Designing a nanobody against a bacterial nucleotidyltransferase domain

The chemical problem at this site was to cover a greasy patch without stranding the polar groups around it. The target, a bacterial polymerase beta nucleotidyltransferase domain-containing protein, presented valine, leucine and methionine on a helix, beside a strand edge with backbone groups available for hydrogen bonding. Acidic and basic side chains lay close by, and burying such charges without a partner is usually costly.

Target sequence: MFDTSILDEAIRARRQRLAAEQAELFDCVRRTLLELRESLGIEAAYIVGSLRSPDSWRESSDIDVAVGGCSPVVLELMKKLEDATGRVVDVIDLDRHPSPQSFTQSGVKVYG

Starting nanobody: QLQLVESGGGLVQAGGSMRLSCAASGTFDIEYMGWHRQAPGKQRELVARIFGDKIYYDDSVKGRFTISRDNTKNTVYLQMNSLKVEDTAVYYCAALIYDEDSGRYNRLYWGQGTQVTVSS

Backbone model:
């Protein structure tokens, strides 16, 4: 007689924890990108990759953003995002990427 | 993984000079290298960096510090002149690699830091 109630509760608790973490980090990244719009002159910003949805978020996930107008300030952008989130940050440069539409079509637009 | 190794720190009297070095491992094409510093109780702040041909200095060090790179572009230097007590900090090397295949800056890399102490 296998009781699945403890396993089912553990699975549900993990999903709830990951969803709560994803929501908090999403809002943190969005707020940080909005602050940086004016201070760094960033022209466009999208949240991409696994942070887009609680369903795709994992404990080991990196923060991925796609950004236009970032080249001269990319170090400052990445440092601010790392400080705010405590996570590794990847920046897709929309001005240098050969296919920026793959990010602007599937990403969550913050501005631009 | 890119590794950054700082050297050259130590103790120096106010008004003195010191030169920091940071060597990057491997054959990476490193477009962006620079120095940050962290004083006790403060956040790590940008001191100087090179991005391509463009150099930036924080206002607090402008005219006193000079950043440069060697011919291979995998070593960056910070010449620090006219040092002040307020320059006391752990100095960290930072680097970014632009990955042309993925069109992204993959990760901000940091060295382990080198202590600079300026005594009055």
């Amino acid at each position: 007689m296998f009781d699945t109630s403890i396993l089912d509760e553990a699975i549900r608790a993990r999903r709830q924890r990951l969803a709560a973490e994803q929501a908090e980090l999403f809002d943190c990244v969005r707020r940080t990108l909005l602050e940086l719009r004016e201070s760094l002159g960033i022209e466009a910003a999208y949240i991409v990759g696994s942070l887009r949805s609680p369903d795709s978020w994992r404990e080991s996930s990196d923060i991925d953003v796609a950004v236009g107008g970032c080249s001269p300030v990319v170090l400052e952008l990445m440092k601010k995002l790392e400080d705010a989130t405590g996570r590794v940050v990847d920046v897709i440069d929309l001005d240098r990427h050969p296919s920026p539409q793959s990010f602007t079509q599937s990403g969550v637009k913050v501005y631009g | 993984q890119l590794q950054l190794v700082e050297s050259g720190g130590g103790l120096v009297q106010a008004g003195g000079s010191m030169r920091l070095s940071c060597a990057a491992s491997g054959t990476f094409d490193i477009e962006y290298m620079g120095w940050h510093r962290q004083a006790p109780g403060k956040q790590r702040e940008l001191v100087a960096r090179i991005f391509g041909d463009k150099i930036y200095y924080d206002d607090s060090v402008k005219g006193r510090f000079t950043i440069s790179r060697d011919n291979t572009k995998n070593t960056v230097y910070l010449q620090m002149n006219s040092l002040k007590v307020e320059d006391t900090a752990v100095y960290y090397c930072a680097a970014l690699i632009y990955d042309e295949d993925s069109g992204r800056y993959n990760r901000l890399y940091w060295g382990q830091g080198t202590q600079v102490t300026v005594s009055s």

All structures and changes in binding described here were computed, and none was observed experimentally. Each variant was made from the best design so far, called the parent, and compared with it. Replacements were always in the binder.

The first variant combined F to Y at position 51 with L to A at position 96, and predicted binding was improved. In CDR2, the new tyrosine lay against target S71 but gave up the phenylalanine's contact with P72. In CDR3, leucine had pressed on target V74, L75 and M78, which alanine only grazed, while binder L108 picked up M78. Less bulk may have let the loop settle against the helix, though neither replacement was tested alone. This variant became the parent.

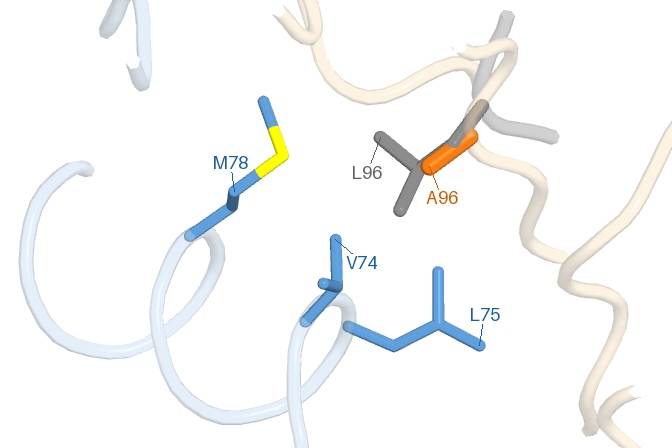
L to A at position 96, with the old side chain in gray, the new one in orange, and target V74, L75 and M78 in blue. Each close-up shows one of several predicted models, with close polar atoms joined by dashes; some don't hold up in repeat predictions, and the text doesn't count them.

Y to Q at position 98 with G to Q at position 103 gave a large predicted loss. In the parent, binder Y98 had rested on target R96 and hydrogen bonded to its backbone, while binder G103 made a main-chain hydrogen bond with target D93. The variant could not be placed reliably on the target, so there were no new contacts to explain the result.

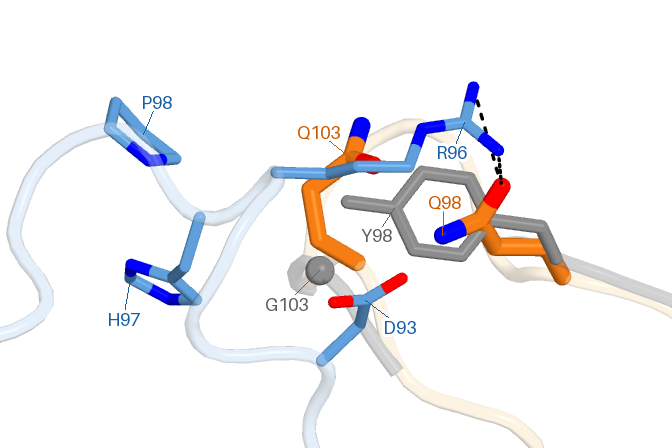
Y to Q at position 98 and G to Q at position 103, with target D93, R96, H97 and P98.

With R to K at position 104 and N to V at position 106, the next variant scored far below the parent. Lysine kept arginine's salt bridge to target D90 and its packing on I92, and added a bridge to D64. Position 106 stayed marginal to the interface. Binder Y98 lost its hydrogen bond to target R96, but the contacts did not explain so large a drop.

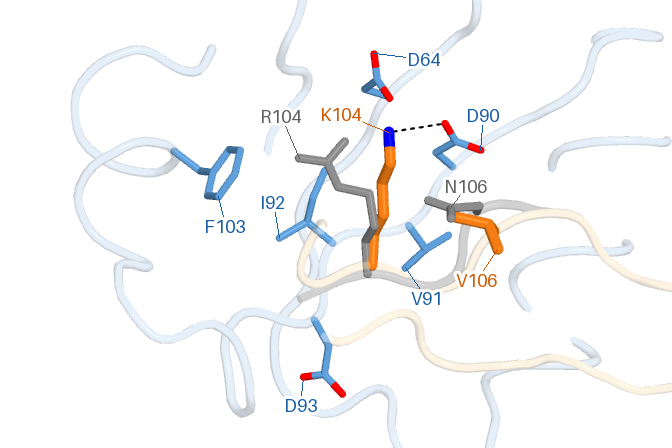
R to K at position 104 and N to V at position 106, near target D64, D90 and I92.

Y to F at position 51 together with Y to F at position 98 left predicted binding about unchanged. The rings still lay on target S71 and R96, respectively, although the hydrogen bond from position 98 disappeared. The two hydroxyls therefore seemed to contribute little as a pair, and the parent was kept.

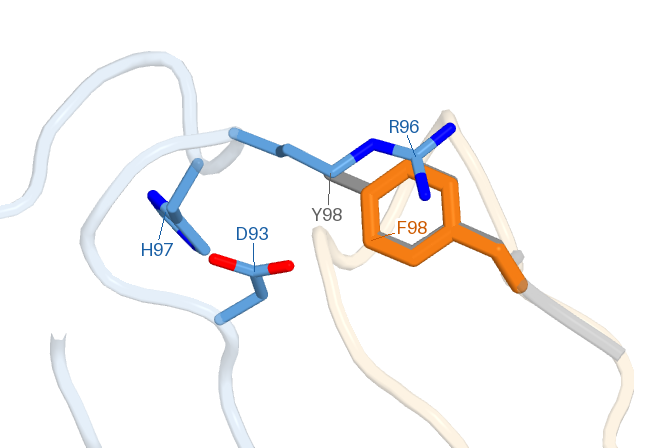
Y to F at position 98, beside target D93, R96 and H97.

A to W at position 96 plus L to D at position 108 made a much poorer predicted binder. No dependable model of the complex emerged. In the parent, binder A96 had faced the hydrophobic side of the target helix, and binder L108 had covered target L75, M78, K79 and E82. Tryptophan may have been too bulky, and aspartate would have put a negative charge against greasy residues and a glutamate.

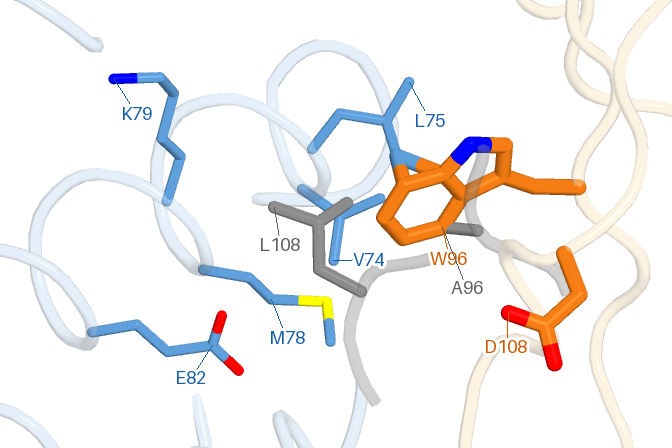
A to W at position 96 and L to D at position 108, with target V74, L75, M78, K79 and E82.

A variant carrying E to D at position 31, Y to L at position 98 and S to Y at position 102 was expected to be a far weaker binder. Aspartate kept the salt bridge to target R96, leucine still leaned on that arginine, and position 102 retained its backbone hydrogen bond to target H97. Only the hydrogen bond from position 98 went missing, and the double phenylalanine variant had tolerated that, so the cause remained unclear.

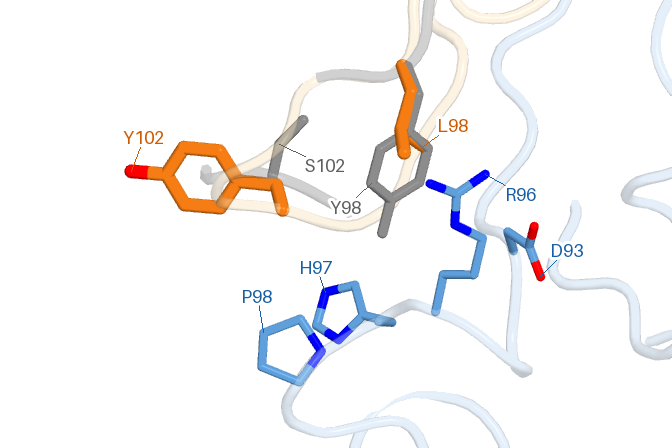
Y to L at position 98 and S to Y at position 102, near target D93, R96, H97 and P98.

After Y to L at position 51 and Y to K at position 105, predicted binding was sharply reduced. Binder Y105 had done several jobs, covering target V74 and M78, pairing its backbone with V91 and hydrogen bonding to R96. Lysine did none of them and lay instead against target D64, D90 and I92, forming a salt bridge with D64. Leucine kept target S71 and also reached R96. The new charge pair probably could not repay the lost packing and strand pairing.

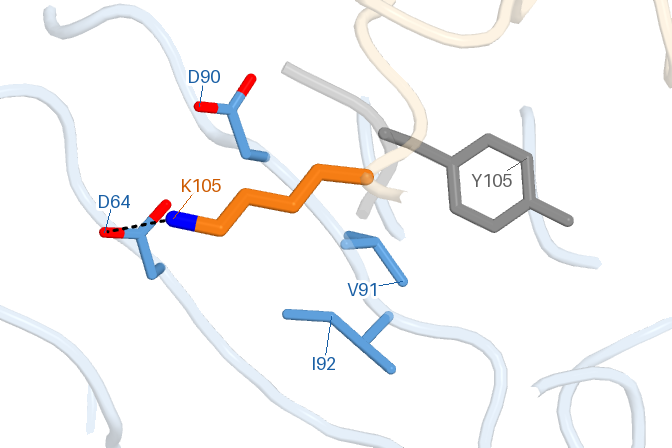
Y to K at position 105, with the old binder laid onto the new pose, near target D64, D90, V91 and I92.

Y to Q at position 32, in CDR1, produced a predicted gain. Glutamine preserved the hydrogen bond to the backbone of target S71 and the contact with L75, while giving up the ring's packing on S71 and V74. Elsewhere, binder R49 reached target V73 and binder R104 bridged to target D64. A slimmer side chain may have allowed the surrounding interface to seat better. The replacement was carried forward.

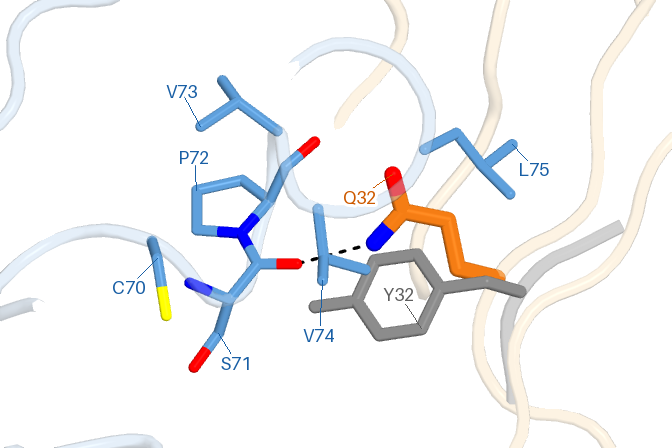
Y to Q at position 32, beside the target stretch from C70 to L75.

E to K at position 31, A to V at position 94 and R to V at position 107 together scored below the parent. Glutamate's salt bridge to target R96 was gone, and the like-charged lysine hardly reached that residue. Binder V94 made fuller contact with target L75, while position 107 still only brushed target M78. The broken charge pair was a plausible cause, though it was not isolated.

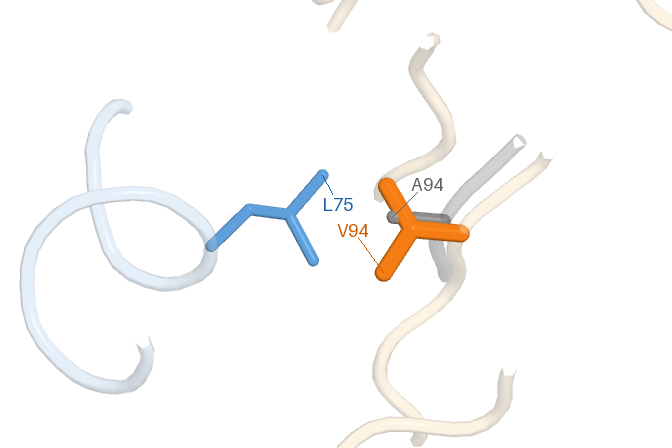
A to V at position 94, next to target L75.

Q to V at position 32, Y to L at position 98 and G to A at position 103 yielded a better predicted binder. Valine traded the hydrogen bond to target S71 for hydrophobic contact with V74 as well as L75. Leucine took over tyrosine's place against target R96. Alanine kept the main-chain bond to target D93 and added packing on R96 and H97. Compact nonpolar side chains appeared to suit these spots, and all three passed into the new parent. Since L98 had also been in a variant with a large predicted loss, it evidently could not be judged apart from its companions.

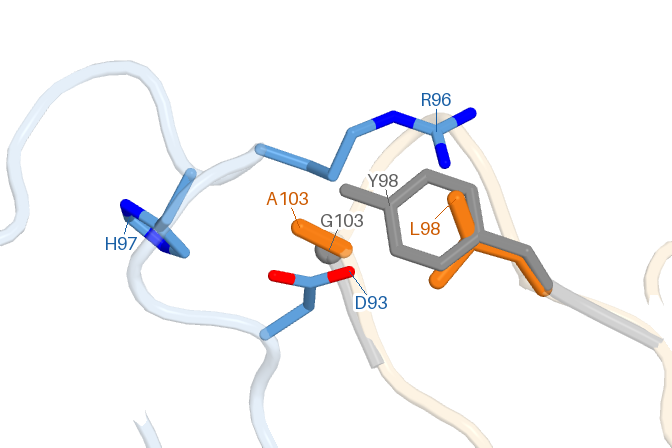
G to A at position 103 and Y to L at position 98, with target D93, R96 and H97.

N to D at position 106 scored about level with the parent, which stayed in place. Both side chains merely skimmed target M78, V88, V89 and D90, which probably explained why the added charge mattered little. Binder Y105 lost a hydrogen bond to target S71 without evident cost.

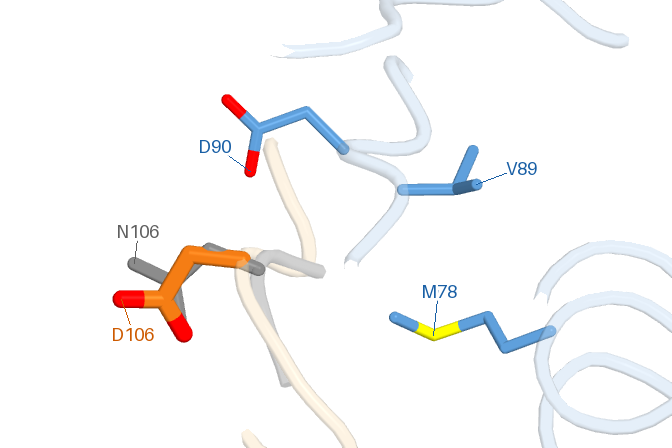
N to D at position 106, near target M78, V89 and D90.

Pairing Y to F at position 51 with A to G at position 103 reduced predicted binding. Phenylalanine covered target S71 and P72 as tyrosine had. Glycine held the backbone bond to target D93 but lost the packing on R96 and H97. Because F51 had earlier been part of a neutral variant, the missing alanine methyl was the likelier cause.

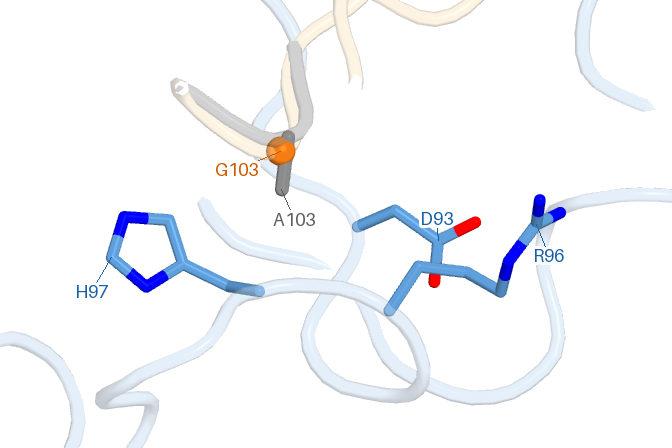
A to G at position 103, beside target D93, R96 and H97.

Y to R at position 51 and R to W at position 104 brought a large predicted loss. The new arginine hydrogen bonded to the backbone of target S71 but placed a positive charge near target R96. Tryptophan lay on target D90 and I92, yet could not replace the salt bridges to D64 and D90. Repulsion at one position and lost attraction at the other may both have contributed.

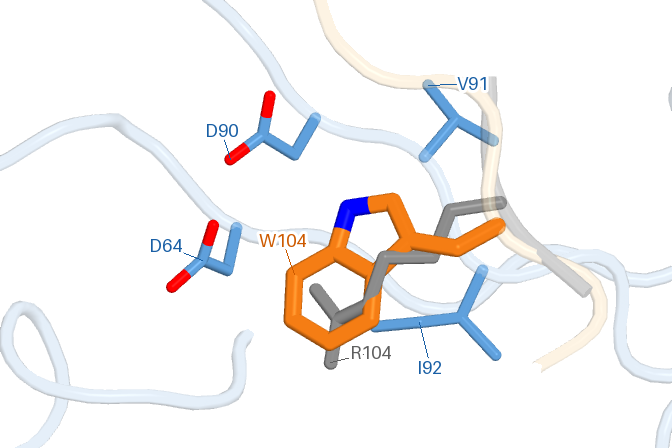
R to W at position 104, with target D64, D90, V91 and I92.

The variant with E to Q at position 31 and Y to V at position 105 was expected to be a weaker binder. Neutral glutamine gave up the salt bridge to target R96. Valine retained the contacts with target V74 and M78 and the backbone pairing with V91, losing the hydrogen bond to S71. That retention might explain why the drop was smaller than in the variant with lysine at 105.

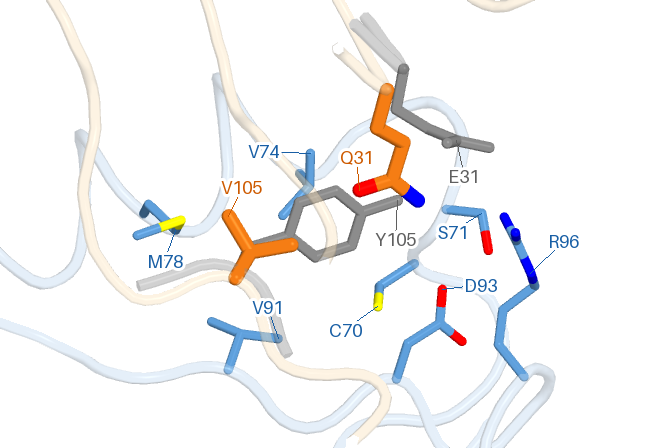
Y to V at position 105 and E to Q at position 31, near target S71, V74, M78, V91 and R96.

Y to E at position 105, on its own, scored far below the parent. Its position on the target was too uncertain to read contacts from. Tyrosine had covered target V74 and M78, so a carboxylate there would probably have been poorly accommodated, especially with target D90 and D93 nearby.

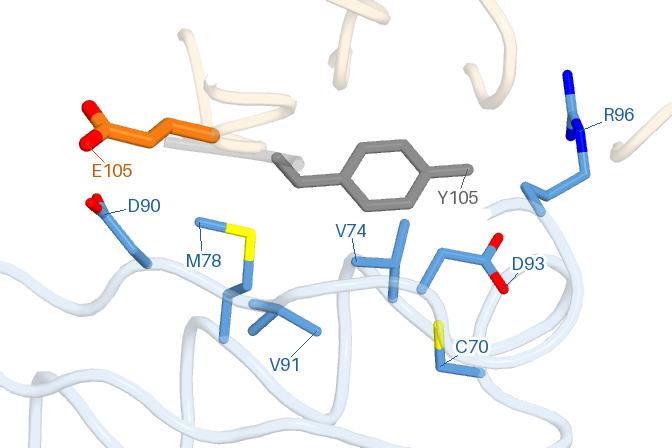
Y to E at position 105, with the variant laid onto the parent's pose, near target V74, M78, D90, V91 and D93.

With Y to S at position 51 and L to F at position 108, predicted binding was greatly reduced. Serine lost the ring's contact with target P72 and scarcely reached S71. Phenylalanine met target L75, M78 and K79, just as leucine had. Uncovering the target loop, crowding the helix or both could have been responsible.

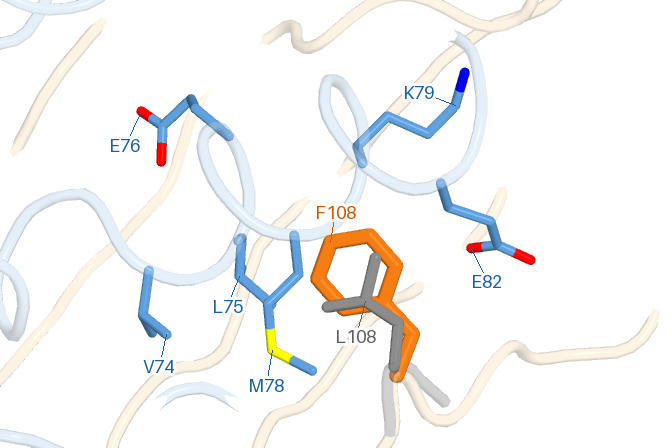
L to F at position 108, beside target L75, M78, K79 and E82.

The best design overall was thus the parent carrying V32, Y51, A96, L98 and A103, a far better predicted binder than the starting nanobody.

Its sequence: QLQLVESGGGLVQAGGSMRLSCAASGTFDIEVMGWHRQAPGKQRELVARIYGDKIYYDDSVKGRFTISRDNTKNTVYLQMNSLKVEDTAVYYCAAAILDEDSARYNRLYWGQGTQVTVSS

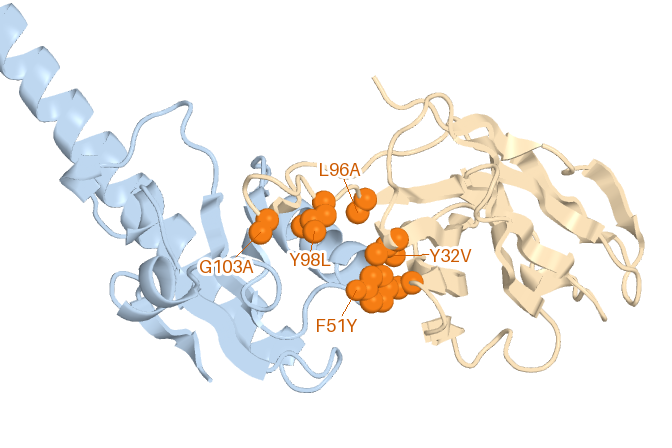
The whole final complex, with the target in pale blue, the binder in pale orange and the side chains that differ from the start as orange spheres.

Taken together, the predictions favored moderately sized nonpolar cover for the target helix. Binder V32, Y105 and L108 shared target V74, L75 and M78, with a small alanine at binder position 96, and framework residues added contacts to target E76 and K79. Along the target strand, they favored backbone pairing from binder A103 and Y105 to target D93 and V91. Around the rim, the preferred set was an aromatic ring at 51 against target S71 and P72, glutamate at 31 and nonpolar packing from 98 and 103 around target R96, and arginine at 104 facing target D64 and D90.

The predictions argued most directly against a charge at binder position 105. With less certainty, because the replacements came in combinations, they also disfavored losing E31 or R104, a nonaromatic residue at 51, tryptophan at 96, glutamines at 98 and 103, and aspartate or phenylalanine at 108. More bulk or an extra salt bridge did not guarantee a predicted gain, and every accepted variant made at least one side chain smaller.